The surface this binder covers, on an L,D-TPase catalytic domain-containing protein from Pseudomonadota, is made mostly of loops, with aromatic side chains and methionines set among charged groups. All structures and binding outcomes here are computed predictions, and none comes from an assay.

Target sequence: MVGEVRVVTPTPDNTLLDLMRHFDLGYTEITSANPGMSVWTPGPGARVVIPTRFILPPKPWEGIVVNIPQRRMFYFPPAKKGKAAEVITYPIGIAREGWSTPLGLSRVTGKFRDPGWFVPKTIRDEHRAEEGVEMPAYFPPGPDNPMGMLAMRTAWPGIFLHATNRPWGVGMRVSHGCMHLYPEDAAELFAQLKIGTPFRVINQPVLVGDAEGKTWMSSFDPVAEYPGEPTPAEWAERLLDQRTLDAALAGQPFDPERKQRLLDAPTALPVALNDSSVDPGAVLSAMPAEAYDLPPYGAGANDASLPAPKQPPADEAAANP

Starting minibinder, 63 residues: MKLAHVLKKLTSGRYVAFFFLDTGKEKIPVSFIFIPADATEEEIEKIIEEYSKKVKKIYFVFV

This is the structural model for those sequences.
């Protein structure tokens, strides 16, 4: 496992969108960790759980690993002599309902700054059928290009890992098969990534790991576009089968209610299954909240791609310096 | 997918309208606008309606 959980208090004007980008989280990660909390108005004195603790994907820990139902990637840089192994992780946007990203092993085959995007016929046909109008066949480099300013090509035709002109979509099912990053994450990865790096996509809605003498589980909403894949309950059974027996024999049996809650209502937070003396909710409630004063509304350049009123009011200009 | 909005009052006393695409399972944020400080309820409704028409003409395309 990597990272740690935090609790924060934003300003009344901040949104969960501001917090999620600041803490490098996707939309579903922050919303699932804060059930019932308003994205737009968390409220006065809100205690926002920051779910920045992750169970690592299955080995091998090499190159890029994307876990589709988790909506997150992990990058395992080549080991440096005399230094600890590293892992870097980013939230990603994934394919929308009715579309999918190929599963299995690929490689990074190209890196591009300021890419153009030739829109595939299948995407143009979908848009025509749904909206009744033609979309452009080509987006030049610039703020209106959905690829953003950086792209990393895979060996799968038309499948990229790229930046975005709409960072609010990170952690959501919105694409046509590509995976997209916050612009700052794309820049960090692009600087390190080498052509030929392994690129693996998995479909694992349950992760299990061992840490601190405990067995931890996280669960994510399954993606229906991969027929014949195991259910989350079947994944949990496979991953926990021997661990359940070993924990019981060691006098630390798993709490079946914790497992079932994760399966019924997936969250971004790993939960320890075998520590009945500790209530995870009580631990979160007792954590000190850190105050944050962030620019509201994720005020990045990427929002400029949407139309605004032709002439904003003069007081709006004074309010947005 | 339907375009929807939520209206938020800022600490300054101004309003912001947040727009999102509602898929039934997810609310995909797409845009926001500031509302003039002196706008009436009728003016706010008109501003939101006019902007909603403009947003519908935008291509919400993700690669």

Initially, the binder's strands lie against target W40, W168 and Y297, while its C-terminal tail reaches target W117, H176 and C178. Each mutant is compared with the template, meaning the best design so far, and every replacement is in the binder.

A quick pass on S31D+F34Y+Y59A predicts little change in binding. On strand 3, position 34 trades its packing against target Y297 for a light touch on G298 and A299. Binder positions 31 and 59 only graze the target before and after, which may explain their tolerance.

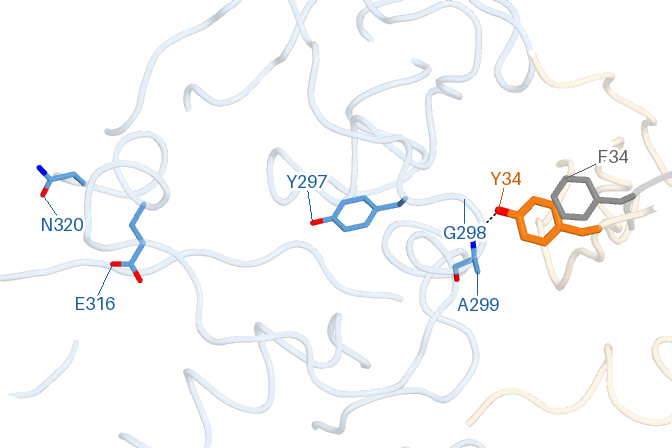
F34Y is shown with the old side chain in gray, the new one in orange, and target residues including Y297, G298 and A299 in blue. Dashes in these pictures mark polar contacts in a single prediction; only those that persist from model to model count as bonds in the text.

Once F18K+F32Y+I33Y is introduced, the predicted interaction weakens. In the template, binder F18 rests on target W40 and Y297, binder F32 rests on target W168 and Y297, and binder I33 has no stable contact. The mutant cannot be placed reliably, so disrupted aromatic packing is only a possible cause.

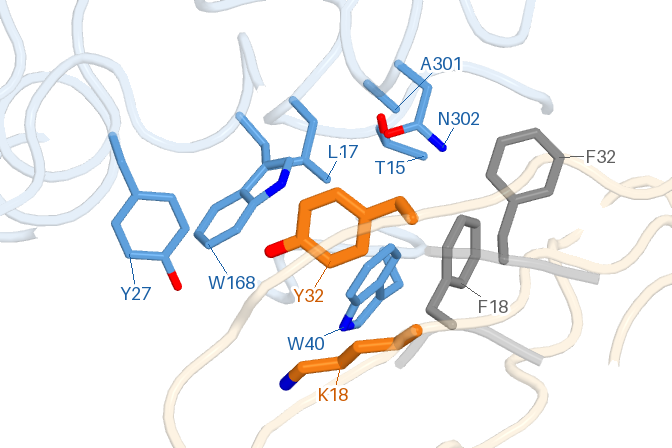
F32Y and F18K are shown near target T15, W40 and W168.

Relative to the template, V6W+R14Y+S31L makes the modelled interaction far weaker. Binder V6 and S31 originally skim target W40 and W168 respectively, and binder R14 has no steady partner. Larger side chains might crowd these strands, but there is no trustworthy pose to check.

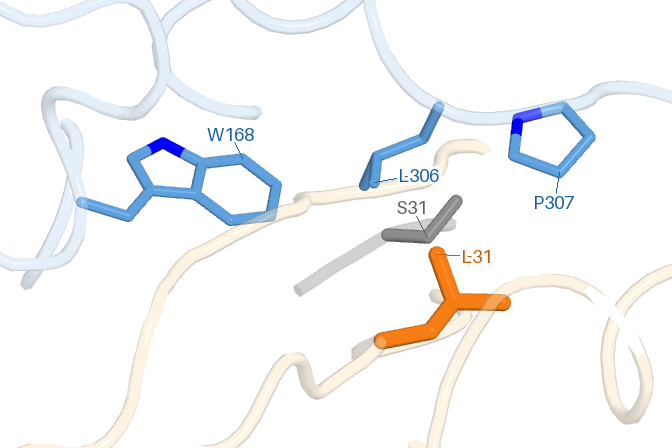
S31L is overlaid on the earlier design's pose, near target W168, L306 and P307.

With V6A+F34W+F60N installed, the design is expected to be a poorer binder. The replacements alter binder F34, which leans on target Y297, and two positions that only brush target W40 and R96. The mutant's placement is uncertain, leaving the cause open.

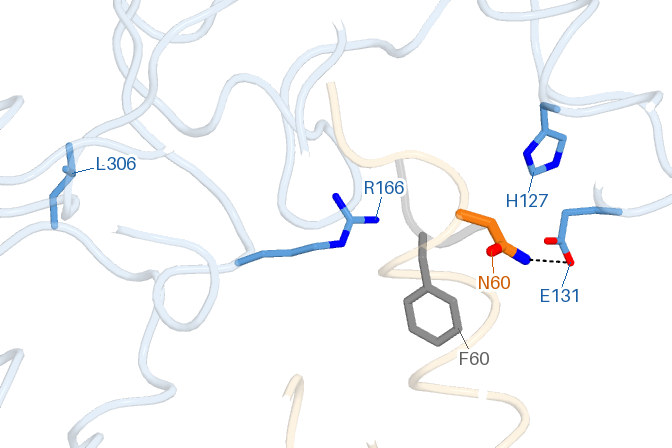
F60N is shown with target H127, E131 and R166.

After V30T+Y51A+V63A, predicted affinity holds. The terminal alanine loses target P146 and M147 but keeps W117, H162, C178 and the backbone hydrogen bond with H176, suggesting that a small side chain suffices here. Binder positions 30 and 51 make little or no contact at this stage.

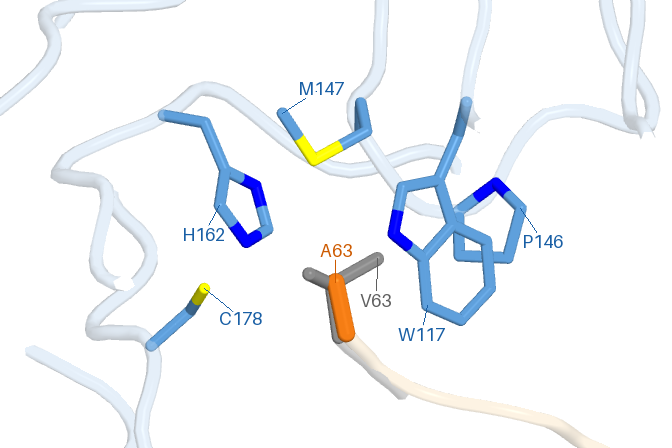
V63A is shown among target W117, P146, M147, H162 and C178.

On a quick computational pass, A37T+K54R+Y59F seems binding-neutral. Binder Y59 only grazes target R166, whereas phenylalanine settles against target H127, M135 and P136; the other two positions stay out of contact. The extra packing brings no evident benefit, and the starting design remains the template.

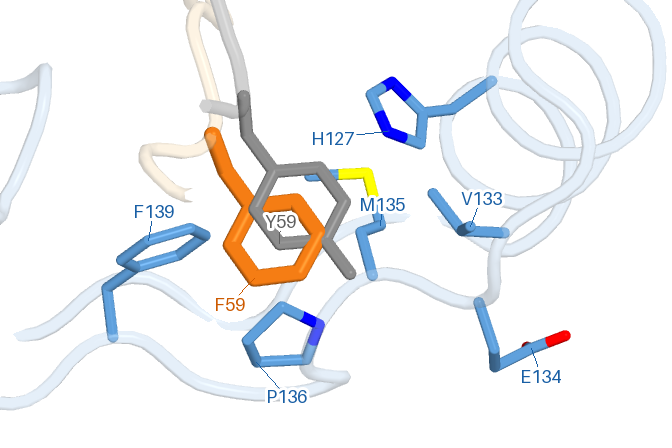
Y59F is shown with target H127, M135, P136 and F139.

Once F18Y+F32R+F62W goes in, the computed interaction strengthens greatly. Binder Y18 keeps target W40, adds T15 and hydrogen-bonds to Y297. Binder R32 still lies on target W168, while forming salt bridges with D18 and D303 and a hydrogen bond to Y297. In the tail, W62 adds target S175 to its contacts with R166, V174 and H176.

Tyrosine and arginine plausibly suit this mixed aromatic and acidic surface because they combine packing with polar bonding, though no replacement can be credited alone. All three carry forward as the new template.

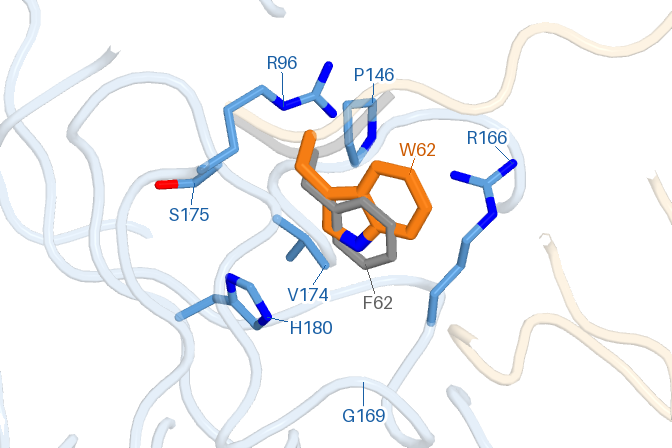
F62W is shown with target R166, V174 and S175.

Compared with that template, E26Q+I28V+F60H makes the predicted interaction stronger. Binder Q26 stays against target M172 and gains a hydrogen bond to the R173 backbone, while the smaller binder V28 retains target M172 and V174. Binder H60 swaps packing for a hydrogen bond to target R166, and binder K25 now meets target E97. The added polar bonds may account for the gain, and this mutant becomes the template.

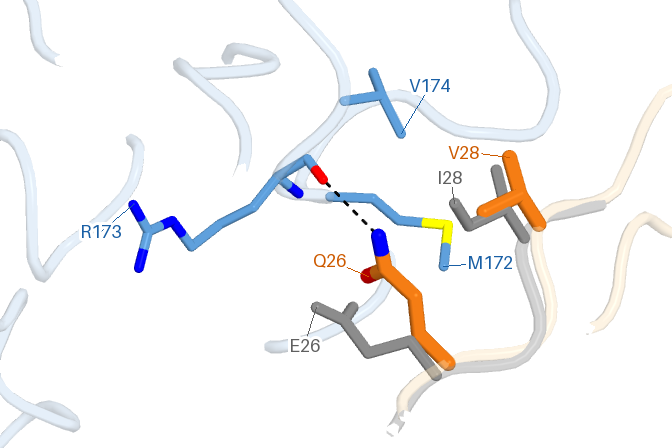
I28V and E26Q are shown beside target M172, R173 and V174.

With H5Y+F34Y+I58Y in place, the binder is predicted to be inferior. Loop residue 58 leaves target L306 and merely brushes R166. Binder Y34 still meets target Y297 and position 5 remains without a partner, so the lost aliphatic contact is a reasonable suspect.

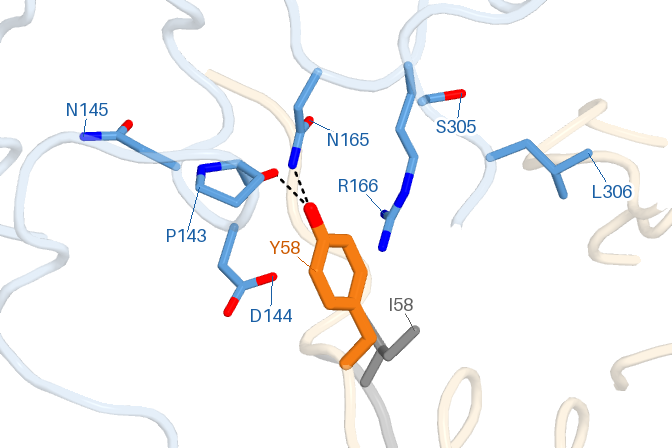
I58Y is shown near target R166 and L306.

As a result of Y18H+Y51K+Y59A, predicted affinity drops sharply, and the pose shifts. Binder H18 loses target T15, helix residue 51 loses target L306 and P309, and binder A59 loses target M135, P136 and F139 while keeping its backbone bond to R166. Mutants carrying Y51A or Y59A are neutral on the starting design, perhaps because those tyrosines make none of these contacts there.

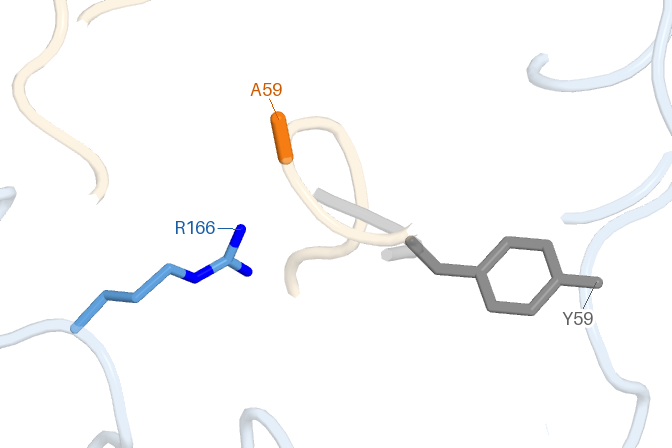
Y59A is shown beside target R166, with the old binder overlaid on the new pose.

A quick pass on P29V+S31F+V63I predicts serious harm to binding. On strand 3, P29 nestles among target L17, W40, W168 and M172, but valine reaches only the tryptophans. Binder F31 still just skims target W168, and binder I63 keeps its contacts and adds a backbone bond to target C178. That points tentatively to losing the proline.

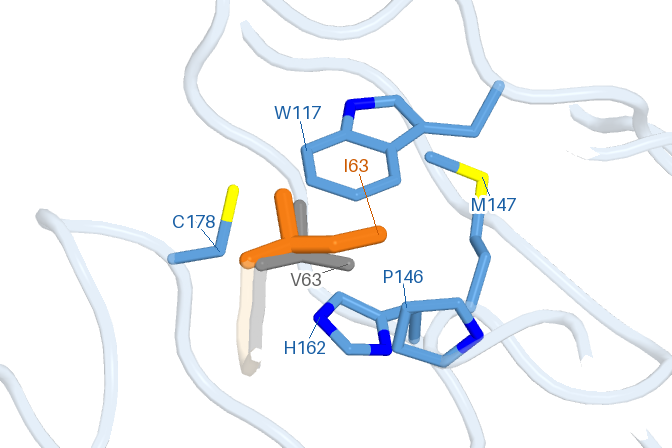
V63I is shown among target W117, P146, M147, H162 and C178.

Once K8H+P29L+I58L is introduced, the modelled interaction weakens greatly. Histidine, shorter than lysine, loses binder position 8's hydrogen bonds to the backbone of target D13 and W40. Binder L29 loses target M172, and binder L58 loses target L306. Any of these could contribute.

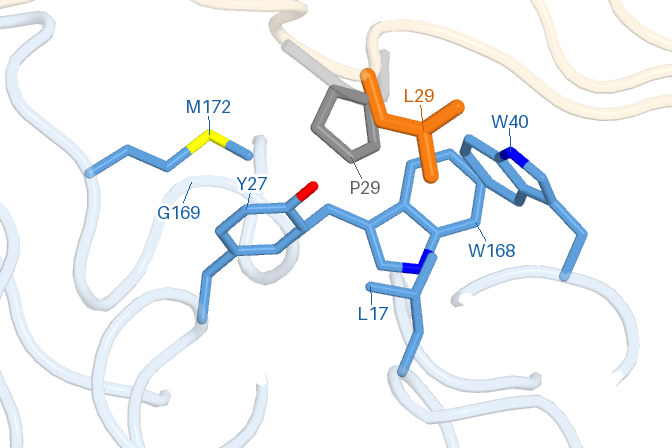
P29L is shown with target L17, W40, W168 and M172.

Relative to the template, M1W+I35K+Y59L makes the computed interaction much weaker. The contacts explain little: binder L59 keeps the tyrosine's partners, binder W1 gains target E131, and position 35 stays off the interface, although packing with target P12 and T41 disappears elsewhere. A charge at 35 might disturb the binder's own fold.

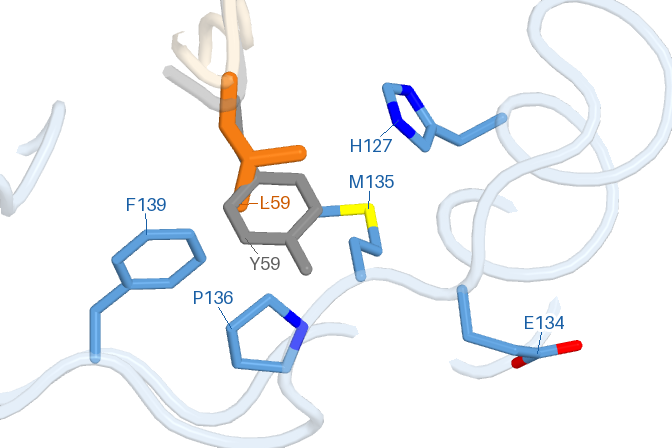
Y59L is shown with target M135, P136 and F139.

With K27D+F34D+Y51Q installed, the expected result is a far poorer binder. Binder D34 scarcely reaches target Y297, binder Q51 gives up target L306 and P309, and binder position 27 remains peripheral. Exchanging two rings for smaller polar groups probably removes useful hydrophobic packing.

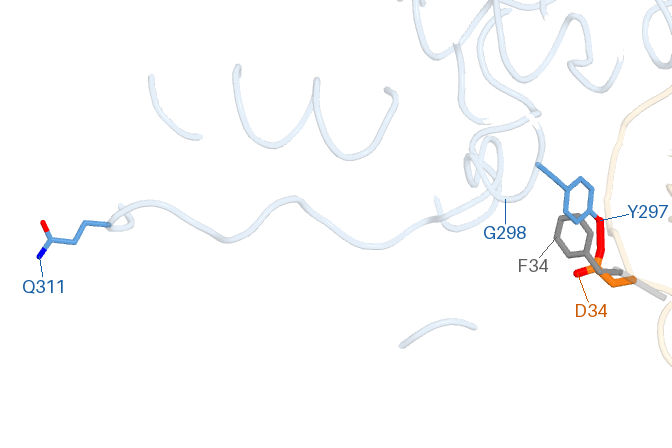
F34D is shown near target Y297, G298 and Q311.

As a result of S31D+R32H+I35E, computed affinity falls steeply. Binder H32 loses the arginine's salt bridge to target D18 and its packing with W168 and D303. That is a plausible cause, especially as S31D also appears in a neutral mutant, but another charge at binder position 35 could matter too.

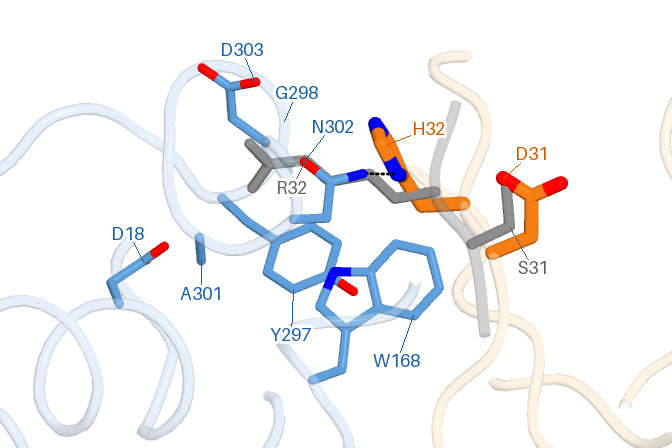
R32H and S31D are shown with target D18, W168, Y297 and D303.

The best design overall carries F18Y+E26Q+I28V+F32R+F60H+F62W and is predicted to bind far better than the start: MKLAHVLKKLTSGRYVAYFFLDTGKQKVPVSRIFIPADATEEEIEKIIEEYSKKVKKIYHVWV

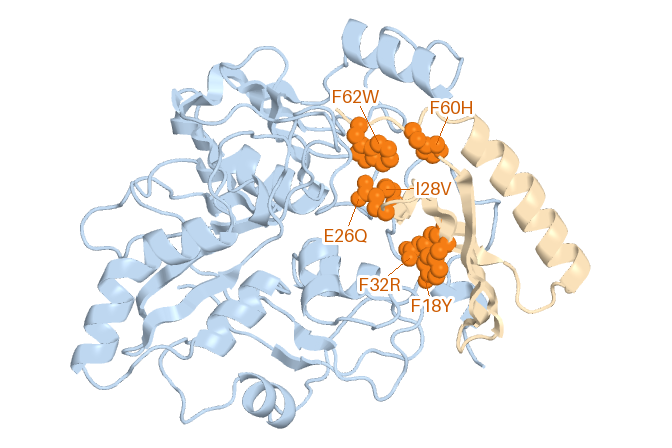
The final complex shows the target in pale blue and the binder in pale orange, with side chains that differ from the start as orange spheres.

For this target, the predictions favor hydrophobic packing supported by specific polar bonds. On the binder's strands, that means lysine at 8 to reach the target backbone, tyrosine at 18 by target W40 and Y297, proline at 29 against the two tryptophans, arginine at 32 toward target D18, and phenylalanine at 34. Binder Q26 and V28 suit the target loop around M172, while binder Y51 and I58 cover target L306.

In the tail, they favor an aromatic at 59, histidine at 60 to bond with target R166, tryptophan at 62, and a small hydrophobic residue at 63. Since the replacements come in groups, these individual preferences are inferences. On the same evidence, avoid replacing binder P29, shortening K8 or R32, charging position 35, or stripping the rings from 34, 51 and 59 once they engage the target.